Designing a nanobody against an RsbRD N-terminal domain protein

The target is a bacterial protein annotated as containing the N-terminal domain of the RsbT co-antagonist RsbRD, and the sequence used here may be a single domain of it. The site combines a helical face with neighbouring loops, mixing hydrophobic and charged side chains.

Target sequence: MNQKKFKKLFEEHRDKILEAWNKISDNDMRFIDGDIEKFLEKTSKLYQIPREIILRELDAVQKNIDEGIETDFASRLDPTE

Starting nanobody: QVQLVQSGGGLVQAGGSLRLSCAASVRINSIMLIGWYRQAPGKQRELVADITLLGIPNYADSGKGRFTISRDNAKNTVYLQMNRLKPEDTAVYYCHAYWFTGNGQDAWGQGTQVTVSS

Folding the sequences together gives this model.
Amino acid sequence: MNQKKFKKLFEEHRDKILEAWNKISDNDMRFIDGDIEKFLEKTSKLYQIPREIILRELDAVQKNIDEGIETDFASRLDPTE
Amino acid sequence: QVQLVQSGGGLVQAGGSLRLSCAASVRINSIMLIGWYRQAPGKQRELVADITLLGIPNYADSGKGRFTISRDNAKNTVYLQMNRLKPEDTAVYYCHAYWFTGNGQDAWGQGTQVTVSS
Repeated sequence: MNQKKFKKLFEEHRDKILEAWNKISDNDMRFIDGDIEKFLEKTSKLYQIPREIILRELDAVQKNIDEGIETDFASRLDPTE
Repeated sequence: QVQLVQSGGGLVQAGGSLRLSCAASVRINSIMLIGWYRQAPGKQRELVADITLLGIPNYADSGKGRFTISRDNAKNTVYLQMNRLKPEDTAVYYCHAYWFTGNGQDAWGQGTQVTVSS
């Protein structure tokens, strides 16, 4: 996942990002404004997850969109708890 | 020291199904990434599927559409449901977990044989 791919994902699949990272507010999305580094900084801090893992999650979200795979977030875990 | 204890596997006819289980010795909310690799004779170990803390699955092409990874948080257990099995799915399947408590660390399960006969 790079800046160009992230900006496209951010603009075209905003709903998928908010579904996956449900702690991100609308204000956060305005601040991020398609910038991958702002996204990584914000989510890493909010979730206490290393940036490398968030990048892998972004890659998986993009791949699942491309392949038409839906994600069930019922089993979501919060590492801060 | 995370221990991963695998169960399931065995011999099945082509077209059949198996469910693999992997139980972790720690609360799975400390495991950033957990999933399955496989290794057939003479081949390199390859990713099959994994799942993140957020519940985002990732599937390798080899089992896409046939395999489903899931997680039961109360049991600290991850499952791989394998449907429409083919002889090409024959391999030793390994559970793998990655966690981050200061440093990145990983662990492997003991391996389980899956054999798919025609």

Residues are numbered sequentially along each chain, not by an antibody scheme. All structures and changes in binding are computed, and none has been checked by experiment.

At the start, the nanobody's first binding loop, CDR1, rests against target Leu77, Ile49 and Ile53. CDR2 runs along the helix bearing target Glu57, Ala60 and Val61, while CDR3 reaches target Pro50 and Ile53. Each candidate is made from the running best and compared with it.

F100Y, in CDR3, appears to improve predicted binding. Both phenylalanine and tyrosine lie against target Pro50, as aromatic rings often do with proline. The added hydroxyl has no evident partner, so the contacts do not explain the gain. Tyr100 is carried forward.

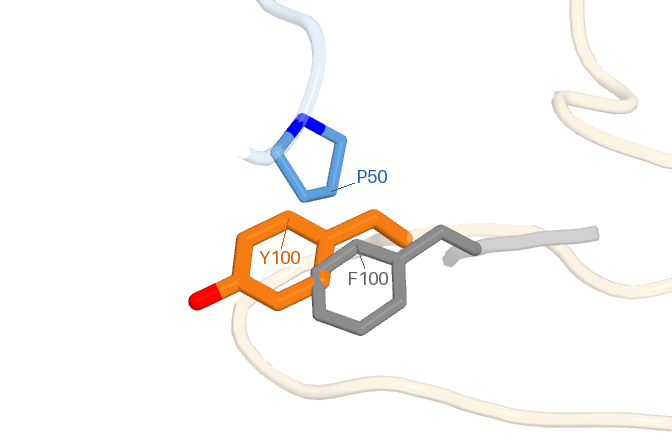
F100Y beside target Pro50, with the old side chain in gray, the new one in orange and the target in blue. Here and below, any dashes link polar atoms that lie close in one sampled model; the text follows the consensus of the predictions, so the two can differ.

Modelled binding by the L53R variant falls far behind that of the running best. In CDR2, Leu53 nestles among target Ile49, Leu77 and Pro79 and shares a backbone hydrogen bond with Leu77. With arginine, the nanobody cannot be placed reliably, perhaps because a long, charged side chain is hard to accommodate there in this design.

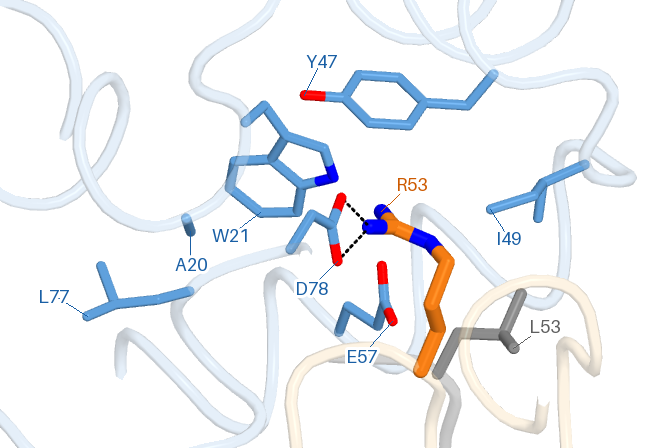
L53R among target Tyr47, Ile49, Glu57 and Leu77.

What L53R and G104M produce together is tighter predicted binding. Binder Arg53 keeps the backbone bond to target Leu77, adds another hydrogen bond to that backbone and forms a salt bridge with target Glu57. In CDR3, Met104 meets target Ile53, where glycine had no lasting contact. Binder Thr52 and Tyr98 give up their hold on Glu57 and Ile53, respectively. Since L53R alone fares badly, the methionine makes the difference, possibly by steadying a pose in which arginine can pair its charge. Both are kept.

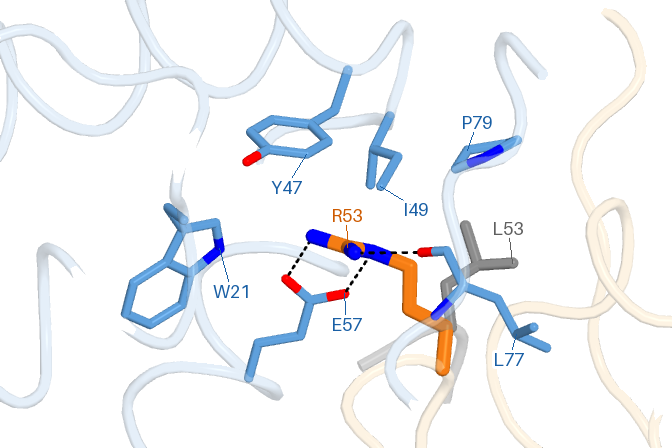
L53R with target Tyr47, Ile49, Glu57, Leu77 and Pro79.

M32I with I56A appears highly detrimental to modelled binding. In CDR1, Met32 spans target Ile49, Ile53 and Pro79, whereas isoleucine reaches only Ile49. In CDR2, Ile56 covers target Ala60, Val61, Thr71 and Phe73, but alanine sits by target Arg56. The nanobody shifts and CDR1 loses contacts around target Leu77, plausibly because the shorter side chains leave hydrophobic surface unfilled.

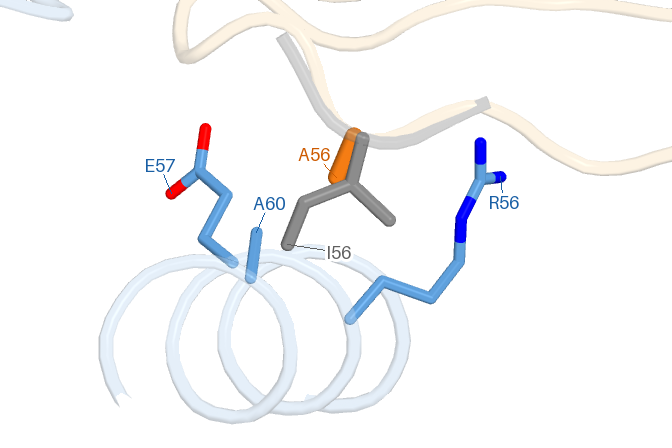
I56A near target Arg56, Glu57 and Ala60, with the old binder laid onto the new pose.

P57T, N58Q and Y98L together appear to strengthen predicted binding. In CDR2, neither Pro57 nor Thr57 holds a steady contact, and Gln58 only grazes target Lys63, to which Asn58 was hydrogen bonded. In CDR3, Leu98 brushes target Arg56 as tyrosine did. These contacts do not account for the gain, and no one substitution can claim it. All three join the running best.

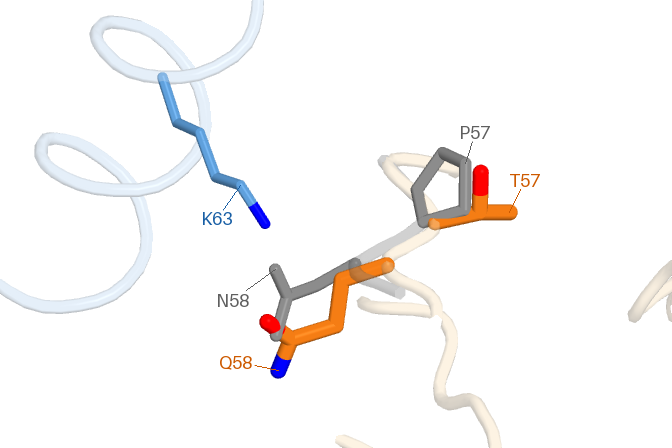
N58Q and P57T with target Lys63.

Computed binding by the N29S variant trails that of the running best by a wide margin. In CDR1, Asn29 leans on target Leu77 and hydrogen bonds to the backbone of target Asp78. The serine variant yields no dependable pose. Its shorter side chain may be unable to do both jobs.

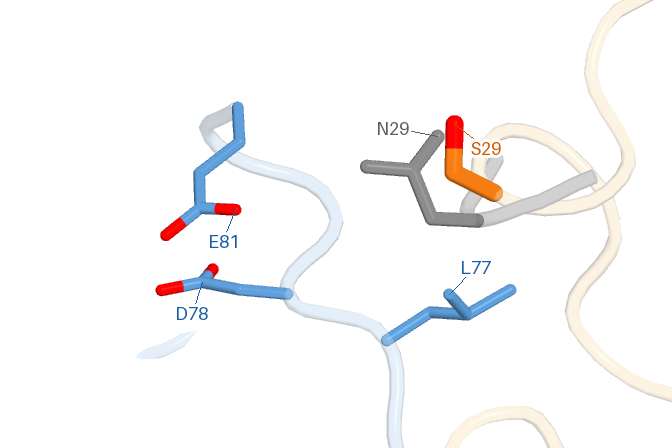
N29S beside target Leu77, Asp78 and Glu81.

What G55L, I56P and Y100S produce is weaker predicted binding. Binder Leu55 takes over the patch at target Ala60, Val61 and Thr71, which Pro56 hardly reaches, while Ser100 loses the ring contact with target Pro50. The pose moves, and binder Asn29 loses its hydrogen bond. Filling the patch from the adjacent position seems not to offset these losses.

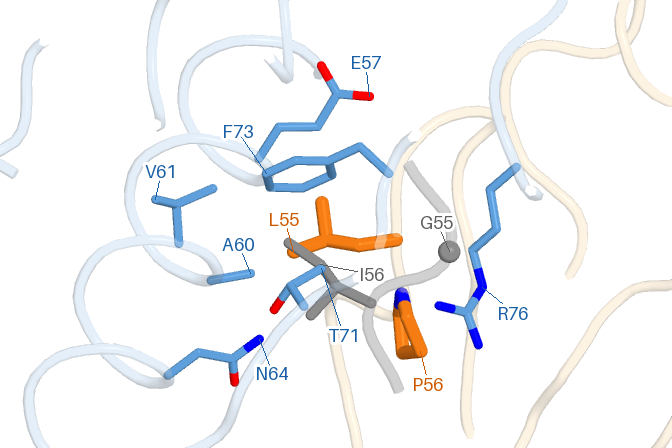
G55L and I56P with target Glu57, Ala60, Val61, Thr71 and Phe73.

M32I with Q58L appears harmful to modelled binding. Binder Ile32 keeps target Ile53 but lets go of Ile49 and Pro79, while Leu58 skims target Lys63 much as glutamine did. The loss of methionine's flexible reach is the likelier cause, though the pair does not isolate it.

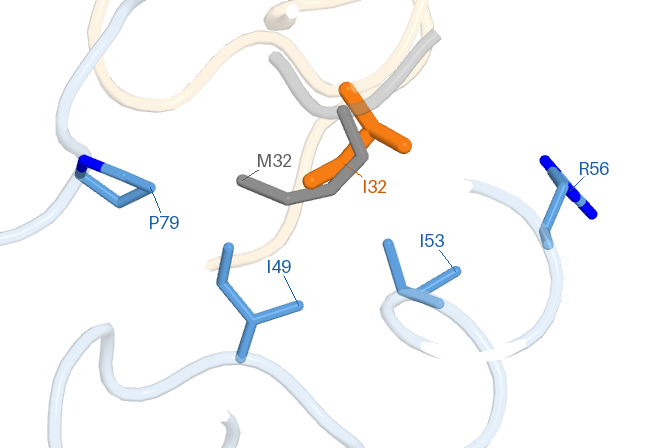
M32I among target Ile49, Ile53, Arg56 and Pro79.

I28L with M32I appears to impair predicted binding severely. In CDR1, Ile28 rests on target Leu77, but leucine makes no lasting contact, and Ile32 again misses target Pro79. Both substitutions preserve hydrophobic character, which suggests that shape and branching matter along this target loop.

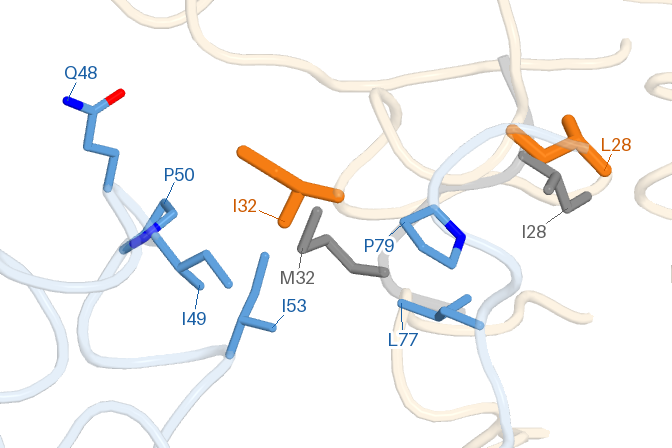
M32I and I28L with target Ile49, Ile53, Leu77 and Pro79.

Binding by the variant carrying N29S, M32I and Q58L is predicted to lag behind that of the running best. Binder Ser29 has only glancing contact with the target loop and no hydrogen bond to Asp78, and Ile32 holds only target Ile53. Binder Leu58 now lies against target Lys63, apparently too little to compensate.

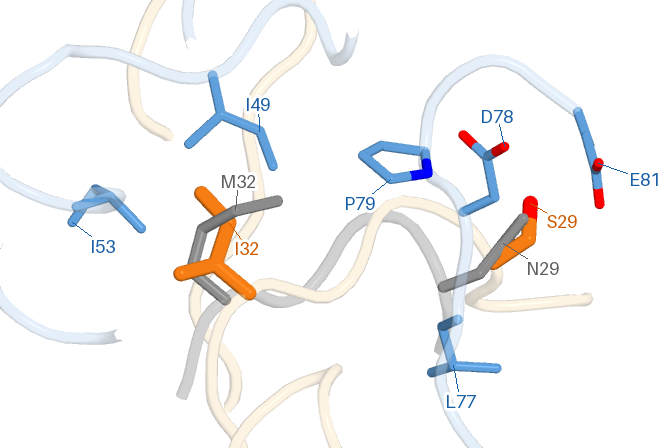
N29S and M32I with target Ile49, Ile53, Leu77, Asp78 and Pro79.

What N29L produces is much weaker computed binding. Leucine is close to asparagine in size, but its side chain cannot hydrogen bond to the backbone of target Asp78, and it does not stay on target Leu77 either. Taken with the serine result, this suggests that the position needs both polarity and reach.

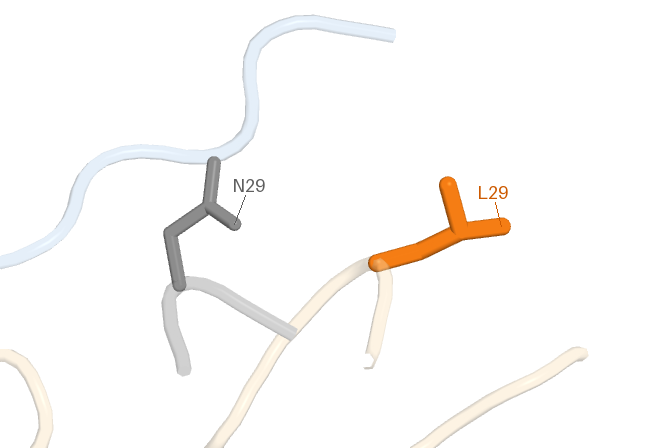
N29L, with the old binder laid onto the new pose and no target residue near enough to draw.

M32I with I56A, now made on the updated running best, appears strongly detrimental to predicted binding. Binder Ile32 loses target Pro79, and Ala56 leaves the hydrophobic patch for target Arg56. In the shifted pose, binder Asp50 gains a salt bridge with Arg56, but binder Asn29 and Arg53 lose their hydrogen bonds to the target loop.

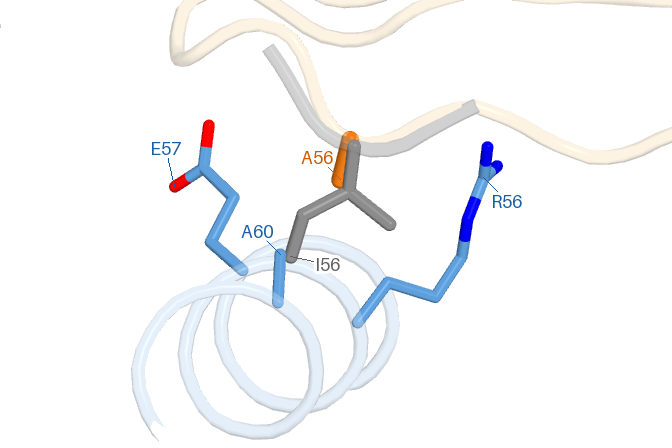
I56A with target Arg56, Glu57 and Ala60, the old binder overlaid on the new pose.

I56A with Q58L appears to weaken modelled binding greatly. Both new residues settle against target Arg56, and binder position 56 no longer covers target Ala60, Val61 and Thr71. Binder Met32, though unchanged, loses target Ile53 and Pro79 as the nanobody moves. A shift therefore occurs without M32I, pointing to Ile56 as a likely anchor.

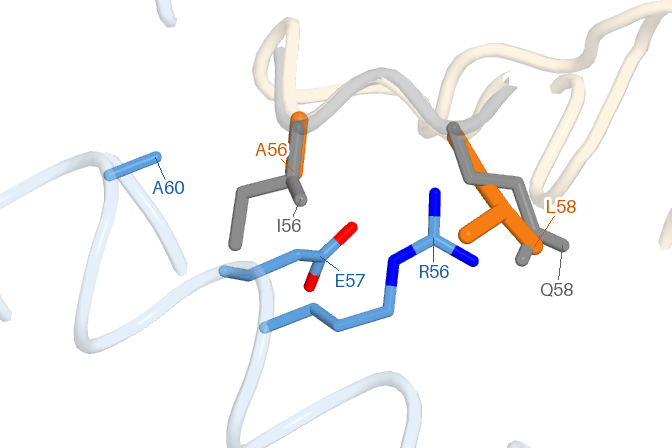
I56A and Q58L near target Arg56, Glu57 and Ala60, with the old binder laid onto the new pose.

Predicted binding by the variant with R53Q and L54V falls far short of the running best's. Glutamine lacks the charge for binder Arg53's salt bridge to target Glu57. Valine is shorter than binder Leu54, which fits against target Ala20, Trp21, Glu57 and Phe73. Either loss could matter, but no trustworthy pose emerges to show the new contacts.

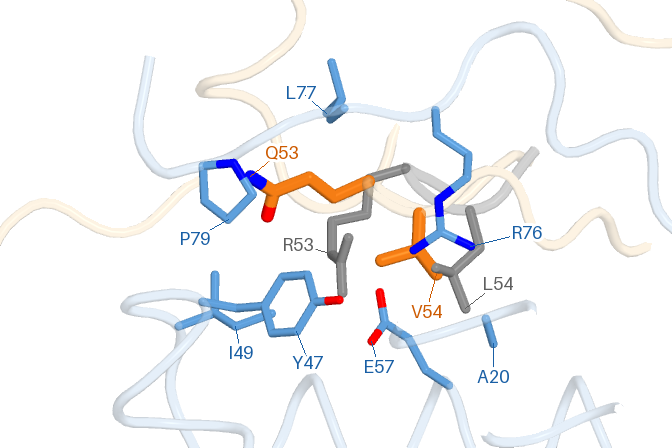
L54V and R53Q with target Ala20, Tyr47, Ile49, Glu57 and Leu77.

What N29S, I56A and Q58L produce is far weaker predicted binding. They replace the amide that bonds to target Asp78, the isoleucine over target Ala60 and Val61, and a glutamine at the edge of the site. The variant's placement is uncertain, so blaming the first two is an inference from the old contacts.

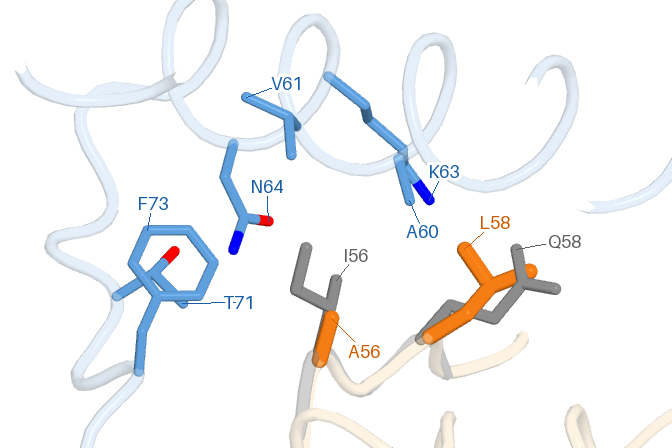
I56A and Q58L near target Ala60, Val61, Lys63 and Thr71, with the variant laid onto the earlier design's pose.

The combination of M32I, I56A and Q58E appears very damaging to computed binding. Binder Glu58 and Asp50 both form salt bridges with target Arg56 in a shifted pose. However, Ala56 leaves the hydrophobic patch, Ile32 misses target Pro79, and hydrogen bonds to the backbone of target Leu77 and Asp78 disappear. The new charge pairs seem a poor trade.

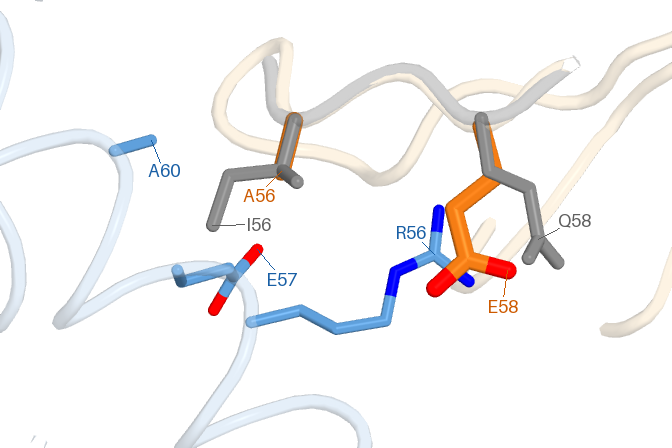
I56A and Q58E near target Arg56, Glu57 and Ala60, with the old binder laid onto the new pose.

The best design overall carries L53R, P57T, N58Q, Y98L, F100Y and G104M. It is predicted to bind far better than the starting nanobody, with moderate confidence in the modelled interface.

Final sequence: QVQLVQSGGGLVQAGGSLRLSCAASVRINSIMLIGWYRQAPGKQRELVADITRLGITQYADSGKGRFTISRDNAKNTVYLQMNRLKPEDTAVYYCHALWYTGNMQDAWGQGTQVTVSS

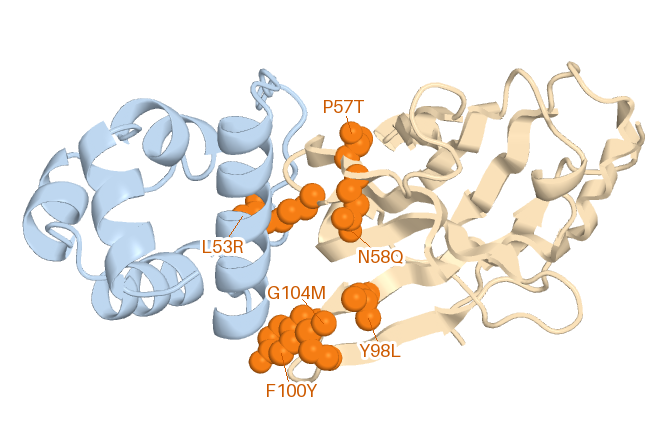
The final complex, with the target in pale blue, the binder in pale orange and side chains that differ from the start as orange spheres.

Against this target, the predictions favor a binder that holds both the loop around Leu77 and the hydrophobic surface of the nearby helix. On the loop, that means binder Ile28 against target Leu77 and an amide at position 29 for the backbone of target Asp78, supported by binder Arg27, Arg71 and Asn73. A long, flexible Met32 links target Pro79 to Ile49 and Ile53. In CDR2, they favor sizeable hydrophobic residues at 54 and 56, and Arg53 paired with target Glu57 when Met104 accompanies it. In CDR3, they favor tyrosine at 100 against target Pro50 and methionine at 104 across target Pro50 and Ile53.

The predictions disfavor serine or leucine at binder position 29, L53R on its own, and every tested combination containing M32I or replacing Ile56. Salt bridges to target Arg56 do not rescue the shifted poses, so preserving hydrophobic fit and the hydrogen bonds to the loop's backbone is the better predicted route.